How does a small protein grip a surface where exposed tryptophans, tyrosines and prolines lie among charged side chains? It has to cover the greasy rings without stranding a charge away from water or a partner. That is the problem posed by this site on a bacterial MPN domain-containing protein, faced here by a helical minibinder of 83 residues.

Target sequence: MPVYISNAILKKIKQHAEGIYPNECCGFLLGRQNGNGKDVADILPVDNESEGGEQYHRFVITPQTYLKGDRQASRRQLDILGFYHSHPDEEARPSQYDLDHAWPWYSYIIASVINKVTNTVTSWVLKEDRSEFLKEDIVLDGK

Starting binder: SLEEELKEVLELAVAGREDEAEEKAREVIRRYSDKSEGEIYKAATRAYSYLWAELEARGELDPENLLEAFFAVVRFLGRALNQ

In silico complex, binder last:
């Protein structure tokens, strides 16, 4: 499913990822599903989810944080379309940890930040049988 | 509501009653045939998140069991949507 995102919103993701480097950033993708695509209208950054204990020390969005973000999206008449996070000094490809914790249907944008510069931005969606992520096209609308 | 019925499916899976959970998932998909896949999966995710919060508040949360139950429900929904 294509993910439609403006240059302005992509810049917000890059700025968040670069600003927190070498730590991992994360947040919500807010917008609307439109036919067979996802139209991203904004992001909603999430702070400090890295404190979830040793088995959850990465950027996993907890159910409590999801509900909080869902309420914020609803007040803006938007939906959560997915999530973004950064991979400092690693490629923009889902890890096994990402696969083990992914939720169905949602898009997962990964920003690879090499030496404080965003190198690659990709989007992924979980295959129905949970065996792997499938790459999605990011379509820039030039805004 | 769709979310309430999906929470019931999830509760069955948490209890280890997976055959019943799968049958109920098929019934939910049939009843809510006007809903998109996105609406179904978002409702399931909300049901999981609310159940997590309820169990945590009661001191009854088993995070790994609930996560596995959620993934089982997702599989049941996927099968039902492809039938």
């Amino acid at each position: 499913m294509p993910v439609y995102i403006s240059n302005a919103i992509l810049k917000k993701i890059k700025q968040h990822a670069e600003g927190i480097y070498p730590n991992e950033c994360c947040g919500f993708l807010l917008g609307r599903q439109n036919g067979n695509g996802k139209d991203v209208a904004d992001i909603l950054p999430v702070d400090n989810e890295s404190e979830g204990g040793e088995q959850y020390h990465r950027f996993v969005i907890t159910p409590q944080t999801y509900l909080k973000g869902d309420r914020q999206a609803s007040r803006r008449q938007l939906d959560i379309l997915g999530f973004y996070h950064s991979h400092p000094d690693e490629e923009a490809r889902p890890s096994q940890y990402d696969l083990d914790h992914a939720w169905p249907w949602y898009s997962y944008i990964i920003a690879s930040v090499i030496n404080k510069v965003t190198n690659t931005v990709t989007s992924w969606v979980l295959k129905e049988d949970r065996s792997e992520f499938l790459k999605e096209d990011i379509v820039l609308d030039g805004k | 509501s769709l979310e309430e019925e999906l929470k019931e499916v999830l509760e069955l899976a948490v209890a280890g009653r997976e055959d019943e959970a799968e049958e109920k998932a098929r019934e939910v998909i049939r009843r809510y045939s006007d809903k998109s896949e996105g609406e179904i999966y978002k409702a399931a995710t909300r049901a999981y998140s609310y159940l997590w919060a309820e169990l945590e508040a009661r001191g009854e949360l088993d995070p790994e069991n609930l996560l596995e139950a959620f993934f089982a429900v997702v599989r049941f929904l996927g099968r039902a949507l492809n039938q």

All structures, and every verdict on whether binding rises, falls or holds, are computed rather than measured. Each variant mutates the running best, initially the starting binder.

Binder Ser49, in helix 3, rests against the target's Pro63 and Leu67. If we introduce S49H, should we expect the binder to improve?

Prediction: No, expect a steep decline. No reliable pose emerges, so the new contacts are unknown, but the ring may be too bulky to sit against this target helix.

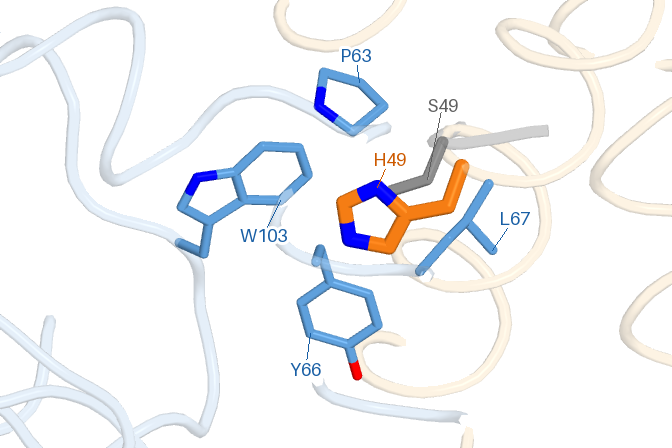
S49H is shown with the old side chain gray, the new one orange, and target Pro63, Tyr66, Leu67 and Trp103 blue. Only one of the repeated predictions is pictured each time, with dashes for its possible hydrogen bonds; the description keeps to bonds found in a majority of the models.

Binder Asn82, in helix 4, only grazes target Glu128. What affinity change should we expect from N82K?

Prediction: None to speak of. Lysine forms a salt bridge with Glu128, perhaps earning no more than it costs to shed water and hold still.

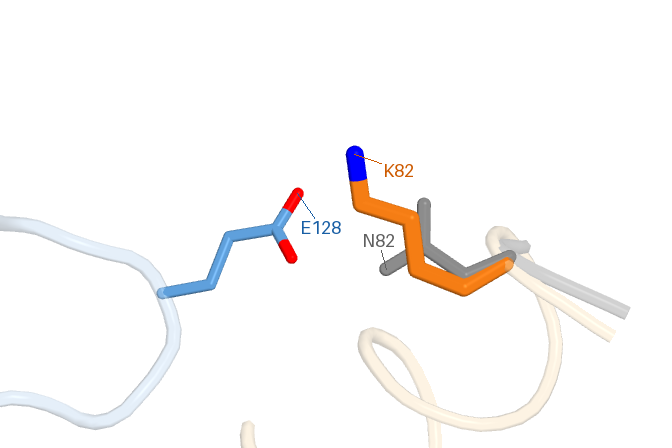
N82K is shown beside target Glu128.

In helix 3, binder Arg46 forms a salt bridge with target Asp70. Is there any binding penalty from R46N?

Prediction: Yes, a penalty. Asparagine hydrogen-bonds to target Tyr66 instead, and binder Lys42 loses contact with target Trp105. A short, neutral amide seems a poor substitute for the charge pair.

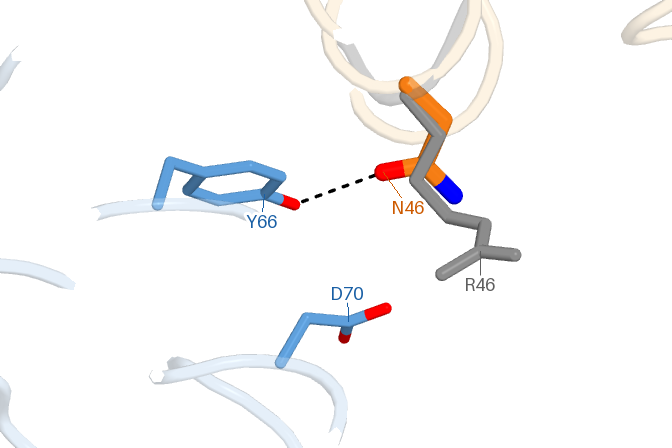
R46N is shown with target Tyr66 and Asp70.

Binder Lys42, a turn earlier, pairs with target Asp79 and lies against Trp105 and Tyr106. Does the K42R variant lose or gain affinity?

Prediction: It gains affinity and becomes the running best. Arginine keeps those contacts and also packs against Asp79, while binder Thr45 gains a hydrogen bond to target Tyr106. Its broad, flat guanidinium group probably suits a spot that combines an acid with aromatic rings.

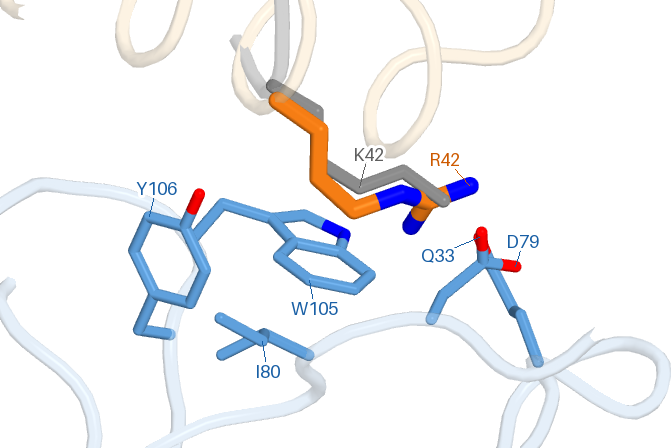
K42R is shown among target Gln33, Asp79, Ile80, Trp105 and Tyr106.

Binder Glu37, in helix 3, sits near another negative charge, target Glu128. Does the E37R variant bind more tightly than the running best?

Prediction: No, about as tightly. A salt bridge to Glu128 replaces the like-charge pairing, but water may screen both interactions.

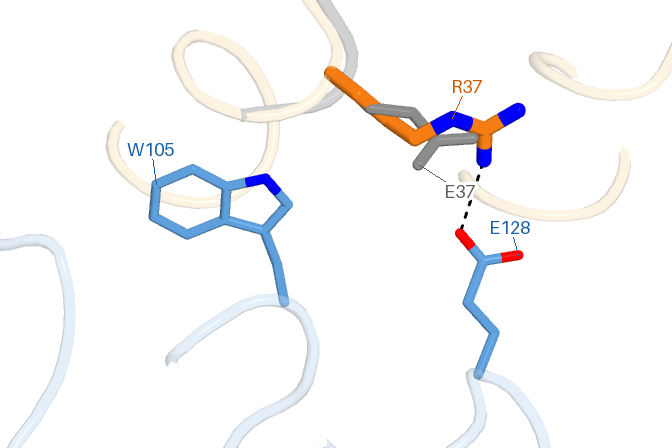
E37R is shown near target Trp105 and Glu128.

Along binder helix 3, Gly38 brushes target Gln33 and Trp105, Tyr41 leans on Trp105, and Trp52 covers target Pro63. If we introduce G38Y, Y41I and W52T, should we expect improvement?

Prediction: No, expect a large decline. The binder adopts a different pose, with Tyr38 touching Trp105 and hydrogen-bonding to target Asp79 and the Gln33 backbone. Ile41 meets Trp105, and Thr52 meets target Leu67. Adding one ring and removing two probably spoils the fit, though no single mutation can be blamed.

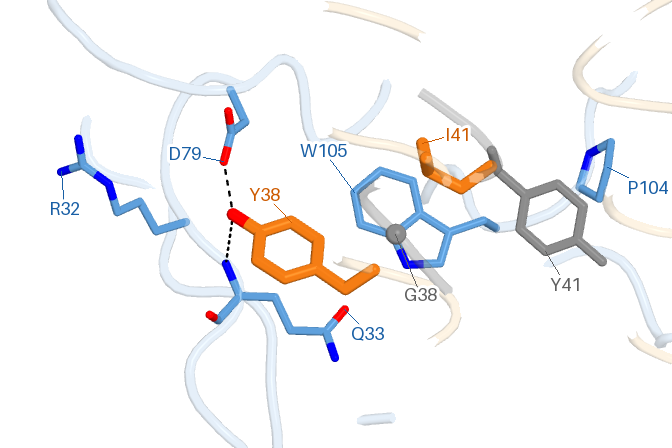
G38Y and Y41I are shown with target Arg32, Gln33, Asp79, Pro104 and Trp105.

Binder Thr45 nestles among target Tyr66, Trp103 and Tyr106, hydrogen-bonding to the last. Binder Arg46 pairs with target Asp70, and binder Glu37 faces target Glu128. What change should we expect from E37R, T45I and R46Q together?

Prediction: A large decrease. Arg37 pairs with Glu128, Ile45 touches the same rings without the hydrogen bond, and Gln46 hydrogen-bonds to Asp70. Binder Arg42 and Phe70 lose target Asp79 and Trp103, respectively. Since E37R alone is neutral, suspicion falls on the other two mutations.

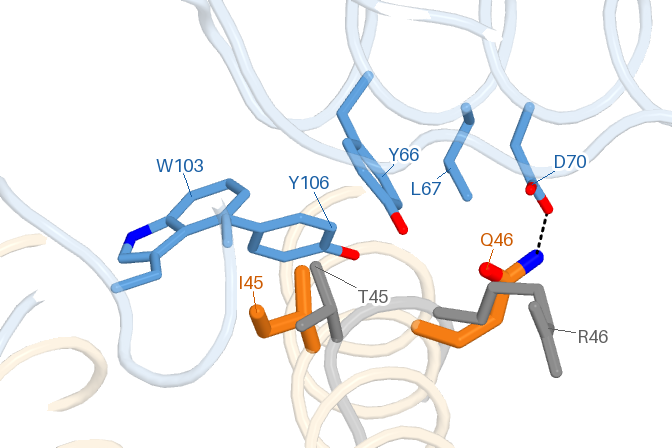
T45I and R46Q are shown with target Tyr66, Leu67, Asp70, Trp103 and Tyr106.

In helix 4, binder Phe71 lies against target Arg130. Does F71R carry a binding penalty?

Prediction: None, and no bonus either. Arginine hydrogen-bonds to the backbone of target Asp100, apparently an even trade for the lost packing.

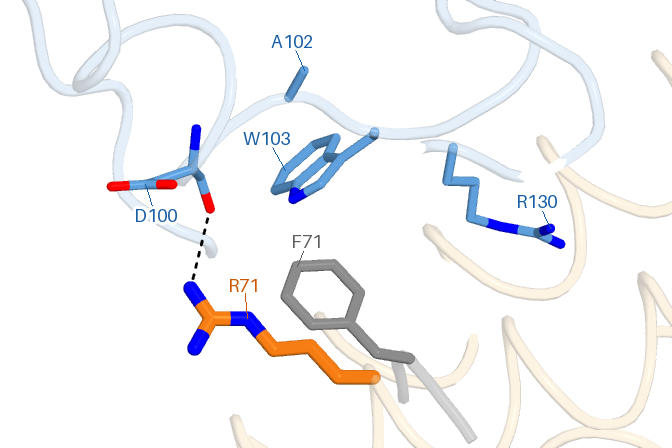
F71R is shown with target Asp100, Ala102, Trp103 and Arg130.

Binder Gly38 skims target Gln33 and Trp105, binder Arg42 engages target Asp79, Trp105 and Tyr106, and binder Tyr50 touches target Leu67. Do the helix 3 mutations G38D, R42Y and Y50R together lose or gain affinity?

Prediction: They lose a great deal. Without a trustworthy pose, contacts cannot explain why. One possibility is that adding an acid and removing a positive charge near Asp79 creates repulsion.

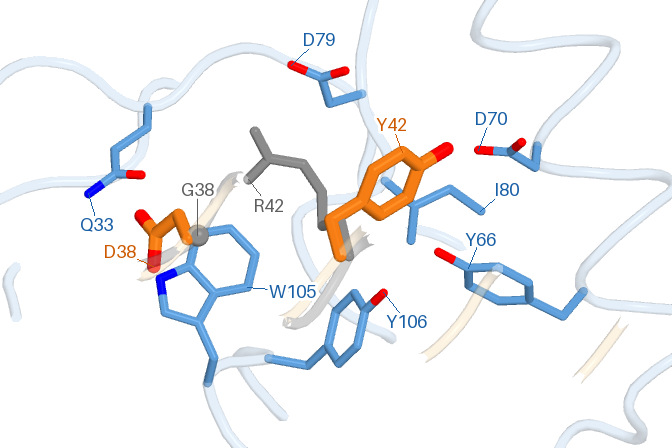
R42Y and G38D are laid onto the earlier design's pose, near target Gln33, Asp70, Asp79, Trp105 and Tyr106.

Binder Thr45 sits among target Tyr66, Trp103 and Tyr106, while binder Arg46 and Trp52 meet target Asp70 and Pro63. Does a variant with T45W, R46L and W52Y bind more tightly?

Prediction: No, far less tightly. Trp45 touches the same rings, Leu46 meets Tyr66 and Asp70, and Tyr52 meets target Pro63 and Gln64. The hydrogen bond from position 45 and the salt bridge from 46 vanish, and binder Arg42 leaves target Asp79 and Trp105 for Asp70. Extra helix 4 packing on Trp103 seemingly cannot offset the disrupted polar contacts.

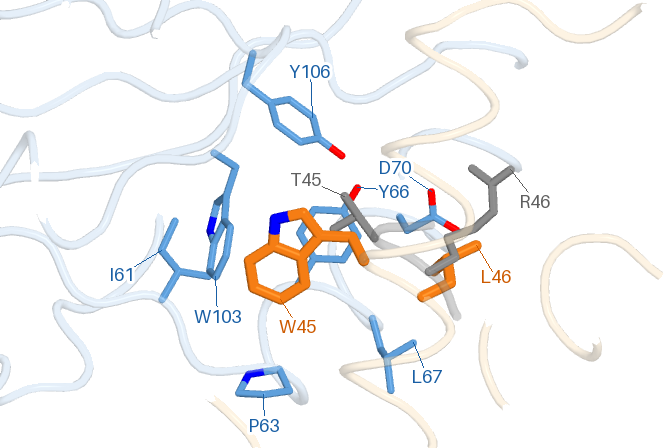
T45W and R46L are shown with target Pro63, Tyr66, Asp70, Trp103 and Tyr106.

Farther along helix 3, binder Glu56 hydrogen-bonds to target Gln64. If we introduce E56R, should the binder improve?

Prediction: No, expect no meaningful change. Arginine scarcely contacts Gln64, suggesting that the hydrogen bond contributes little.

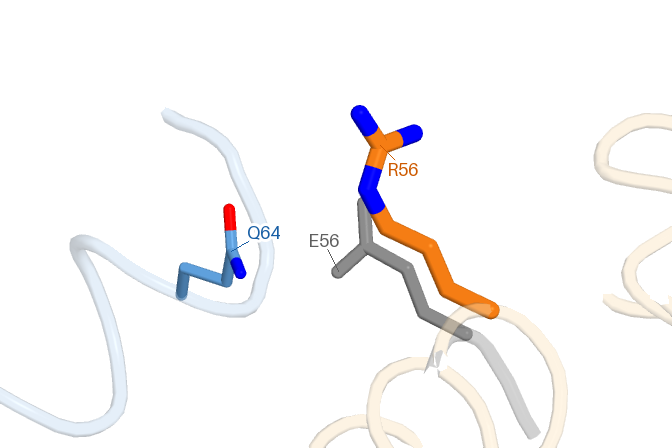
E56R is shown beside target Gln64.

In the running best, binder Asn82 hydrogen-bonds to target Glu128. What is the expected affinity change for N82H?

Prediction: Essentially none. Histidine keeps the bond and adds packing against Glu128. With lysine also making little difference, this position looks peripheral.

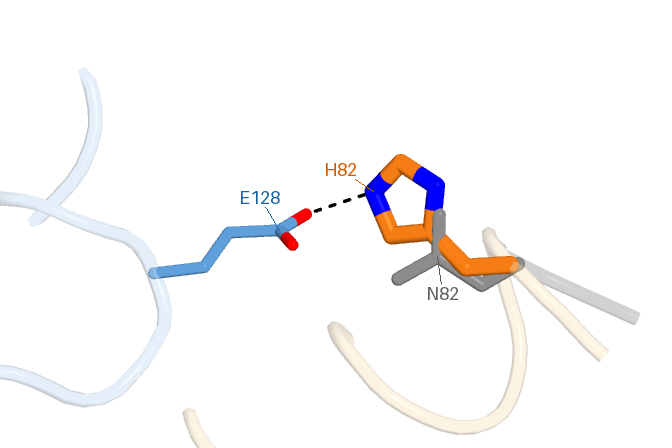
N82H is shown beside target Glu128.

Binder Ser49 still sits against target Pro63 and Leu67. Is there a binding penalty from S49I?

Prediction: Yes, a penalty. Isoleucine additionally reaches target Tyr66 and Trp103, but binder Thr45 loses its Tyr66 contact and its hydrogen bond to target Tyr106, and binder Arg46 no longer packs against target Asp70. The branched side chain may wedge its neighbours out of place.

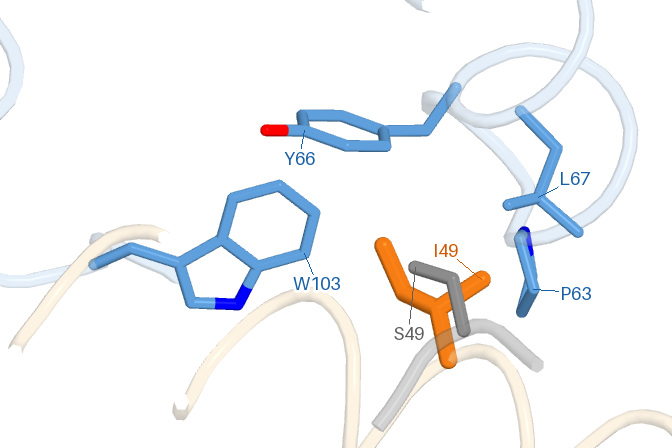
S49I is shown with target Pro63, Tyr66, Leu67 and Trp103.

Binder Gly38 makes only glancing contact with target Gln33 and Trp105. Does G38A lose or gain affinity?

Prediction: It gains affinity and becomes the running best. The new methyl group rests on Trp105, and alanine may also steady the helix. Binder Glu37 gains hydrogen bonds to Gln33 and Trp105, while binder Arg42 gives up target Asp79 and Trp105 for a salt bridge with Asp70.

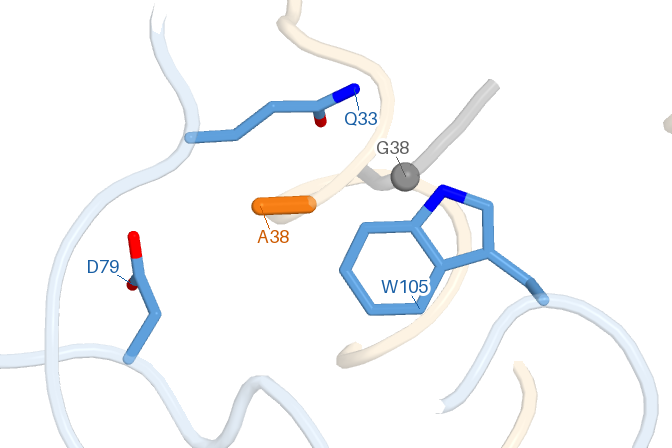
G38A is shown with target Gln33, Asp79 and Trp105.

Binder Ala38 now touches target Trp105, while Phe70 and Phe71 in binder helix 4 contact target Trp103 and Arg130, respectively. Does a variant with A38G, F70M and F71K bind more tightly?

Prediction: Yes, more tightly, and all three mutations carry forward. Gly38 hardly reaches Trp105, Met70 keeps the Trp103 contact, and Lys71 forms a salt bridge with target Asp100 while lying against the like-charged Arg130. Binder Arg42 returns to target Asp79, and binder Tyr41 regains target Pro104. The new charge pair and methionine's flexibility may outweigh the lost methyl, but their contributions cannot be separated.

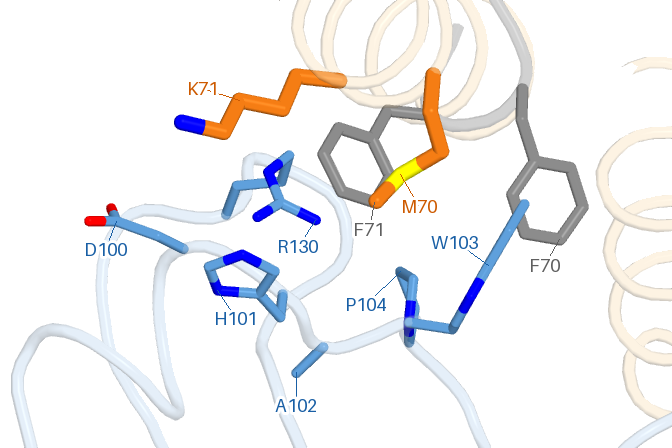
F71K and F70M are shown with target Asp100, His101, Trp103, Pro104 and Arg130.

Binder Glu37 lies near target Glu128, binder Arg42 pairs with target Asp79, and binder Ser49 meets target Pro63 and Leu67. If we introduce E37D, R42M and S49K, should we expect improvement?

Prediction: No, expect a sharp decline. Asp37 still faces a like charge, and Met42 keeps arginine's packing without its salt bridge. Lys49 extends to target Tyr66 as binder Arg46 loses target Leu67. Lost charge at 42 and crowding at 49 are both plausible causes.

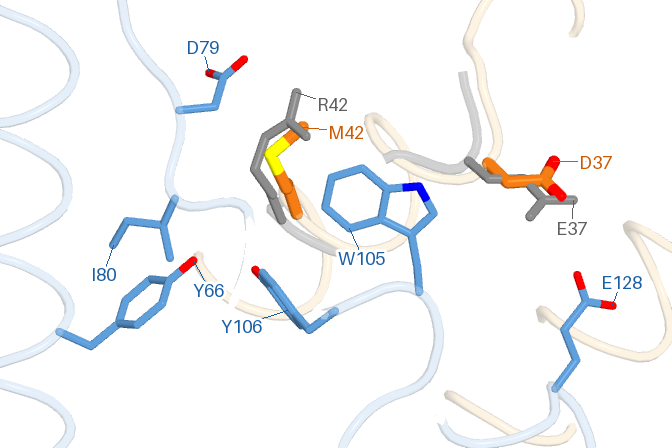
R42M and E37D are shown with target Asp79, Trp105, Tyr106 and Glu128.

The best design overall differs from the start by K42R, F70M and F71K. It is predicted to bind far better, with a confidently modelled interface.

Final binder: SLEEELKEVLELAVAGREDEAEEKAREVIRRYSDKSEGEIYRAATRAYSYLWAELEARGELDPENLLEAMKAVVRFLGRALNQ

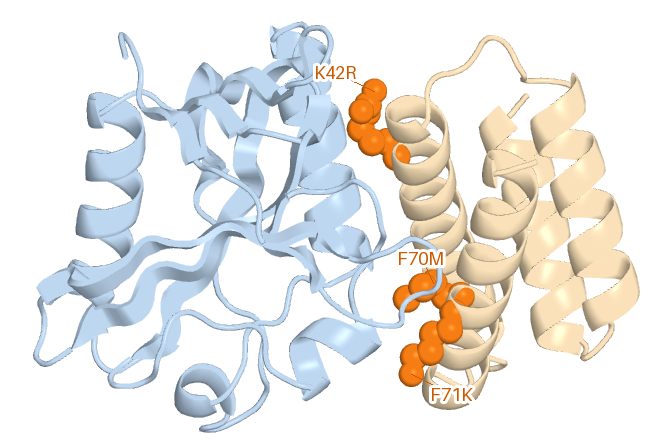
The final complex shows the target in pale blue and the binder in pale orange, with orange spheres marking side chains that differ from the start.

The predictions favor a binder whose helix 3 covers the target's aromatic residues while pairing with nearby acids. That means arginines at binder positions 42 and 46 for target Asp79 and Asp70, threonine at 45 to hydrogen-bond with target Tyr106, and a small residue such as serine at 49. Binder Tyr41, Tyr48, Tyr50 and Trp52 supply the surrounding aromatic packing, though none is tested alone. At 38, alanine is favored as a single mutation, yet the best design has glycine.

On helix 4, the favored combination puts methionine at 70 against target Trp103 and lysine at 71 beside target Asp100. Binder positions 37, 56 and 82 tolerate the single mutations tried, with no expected benefit even from a new salt bridge. The predictions argue against bulk at 49, losing the positive charge at 46, and combinations that strip helix 3 of its charge pairs or aromatic rings.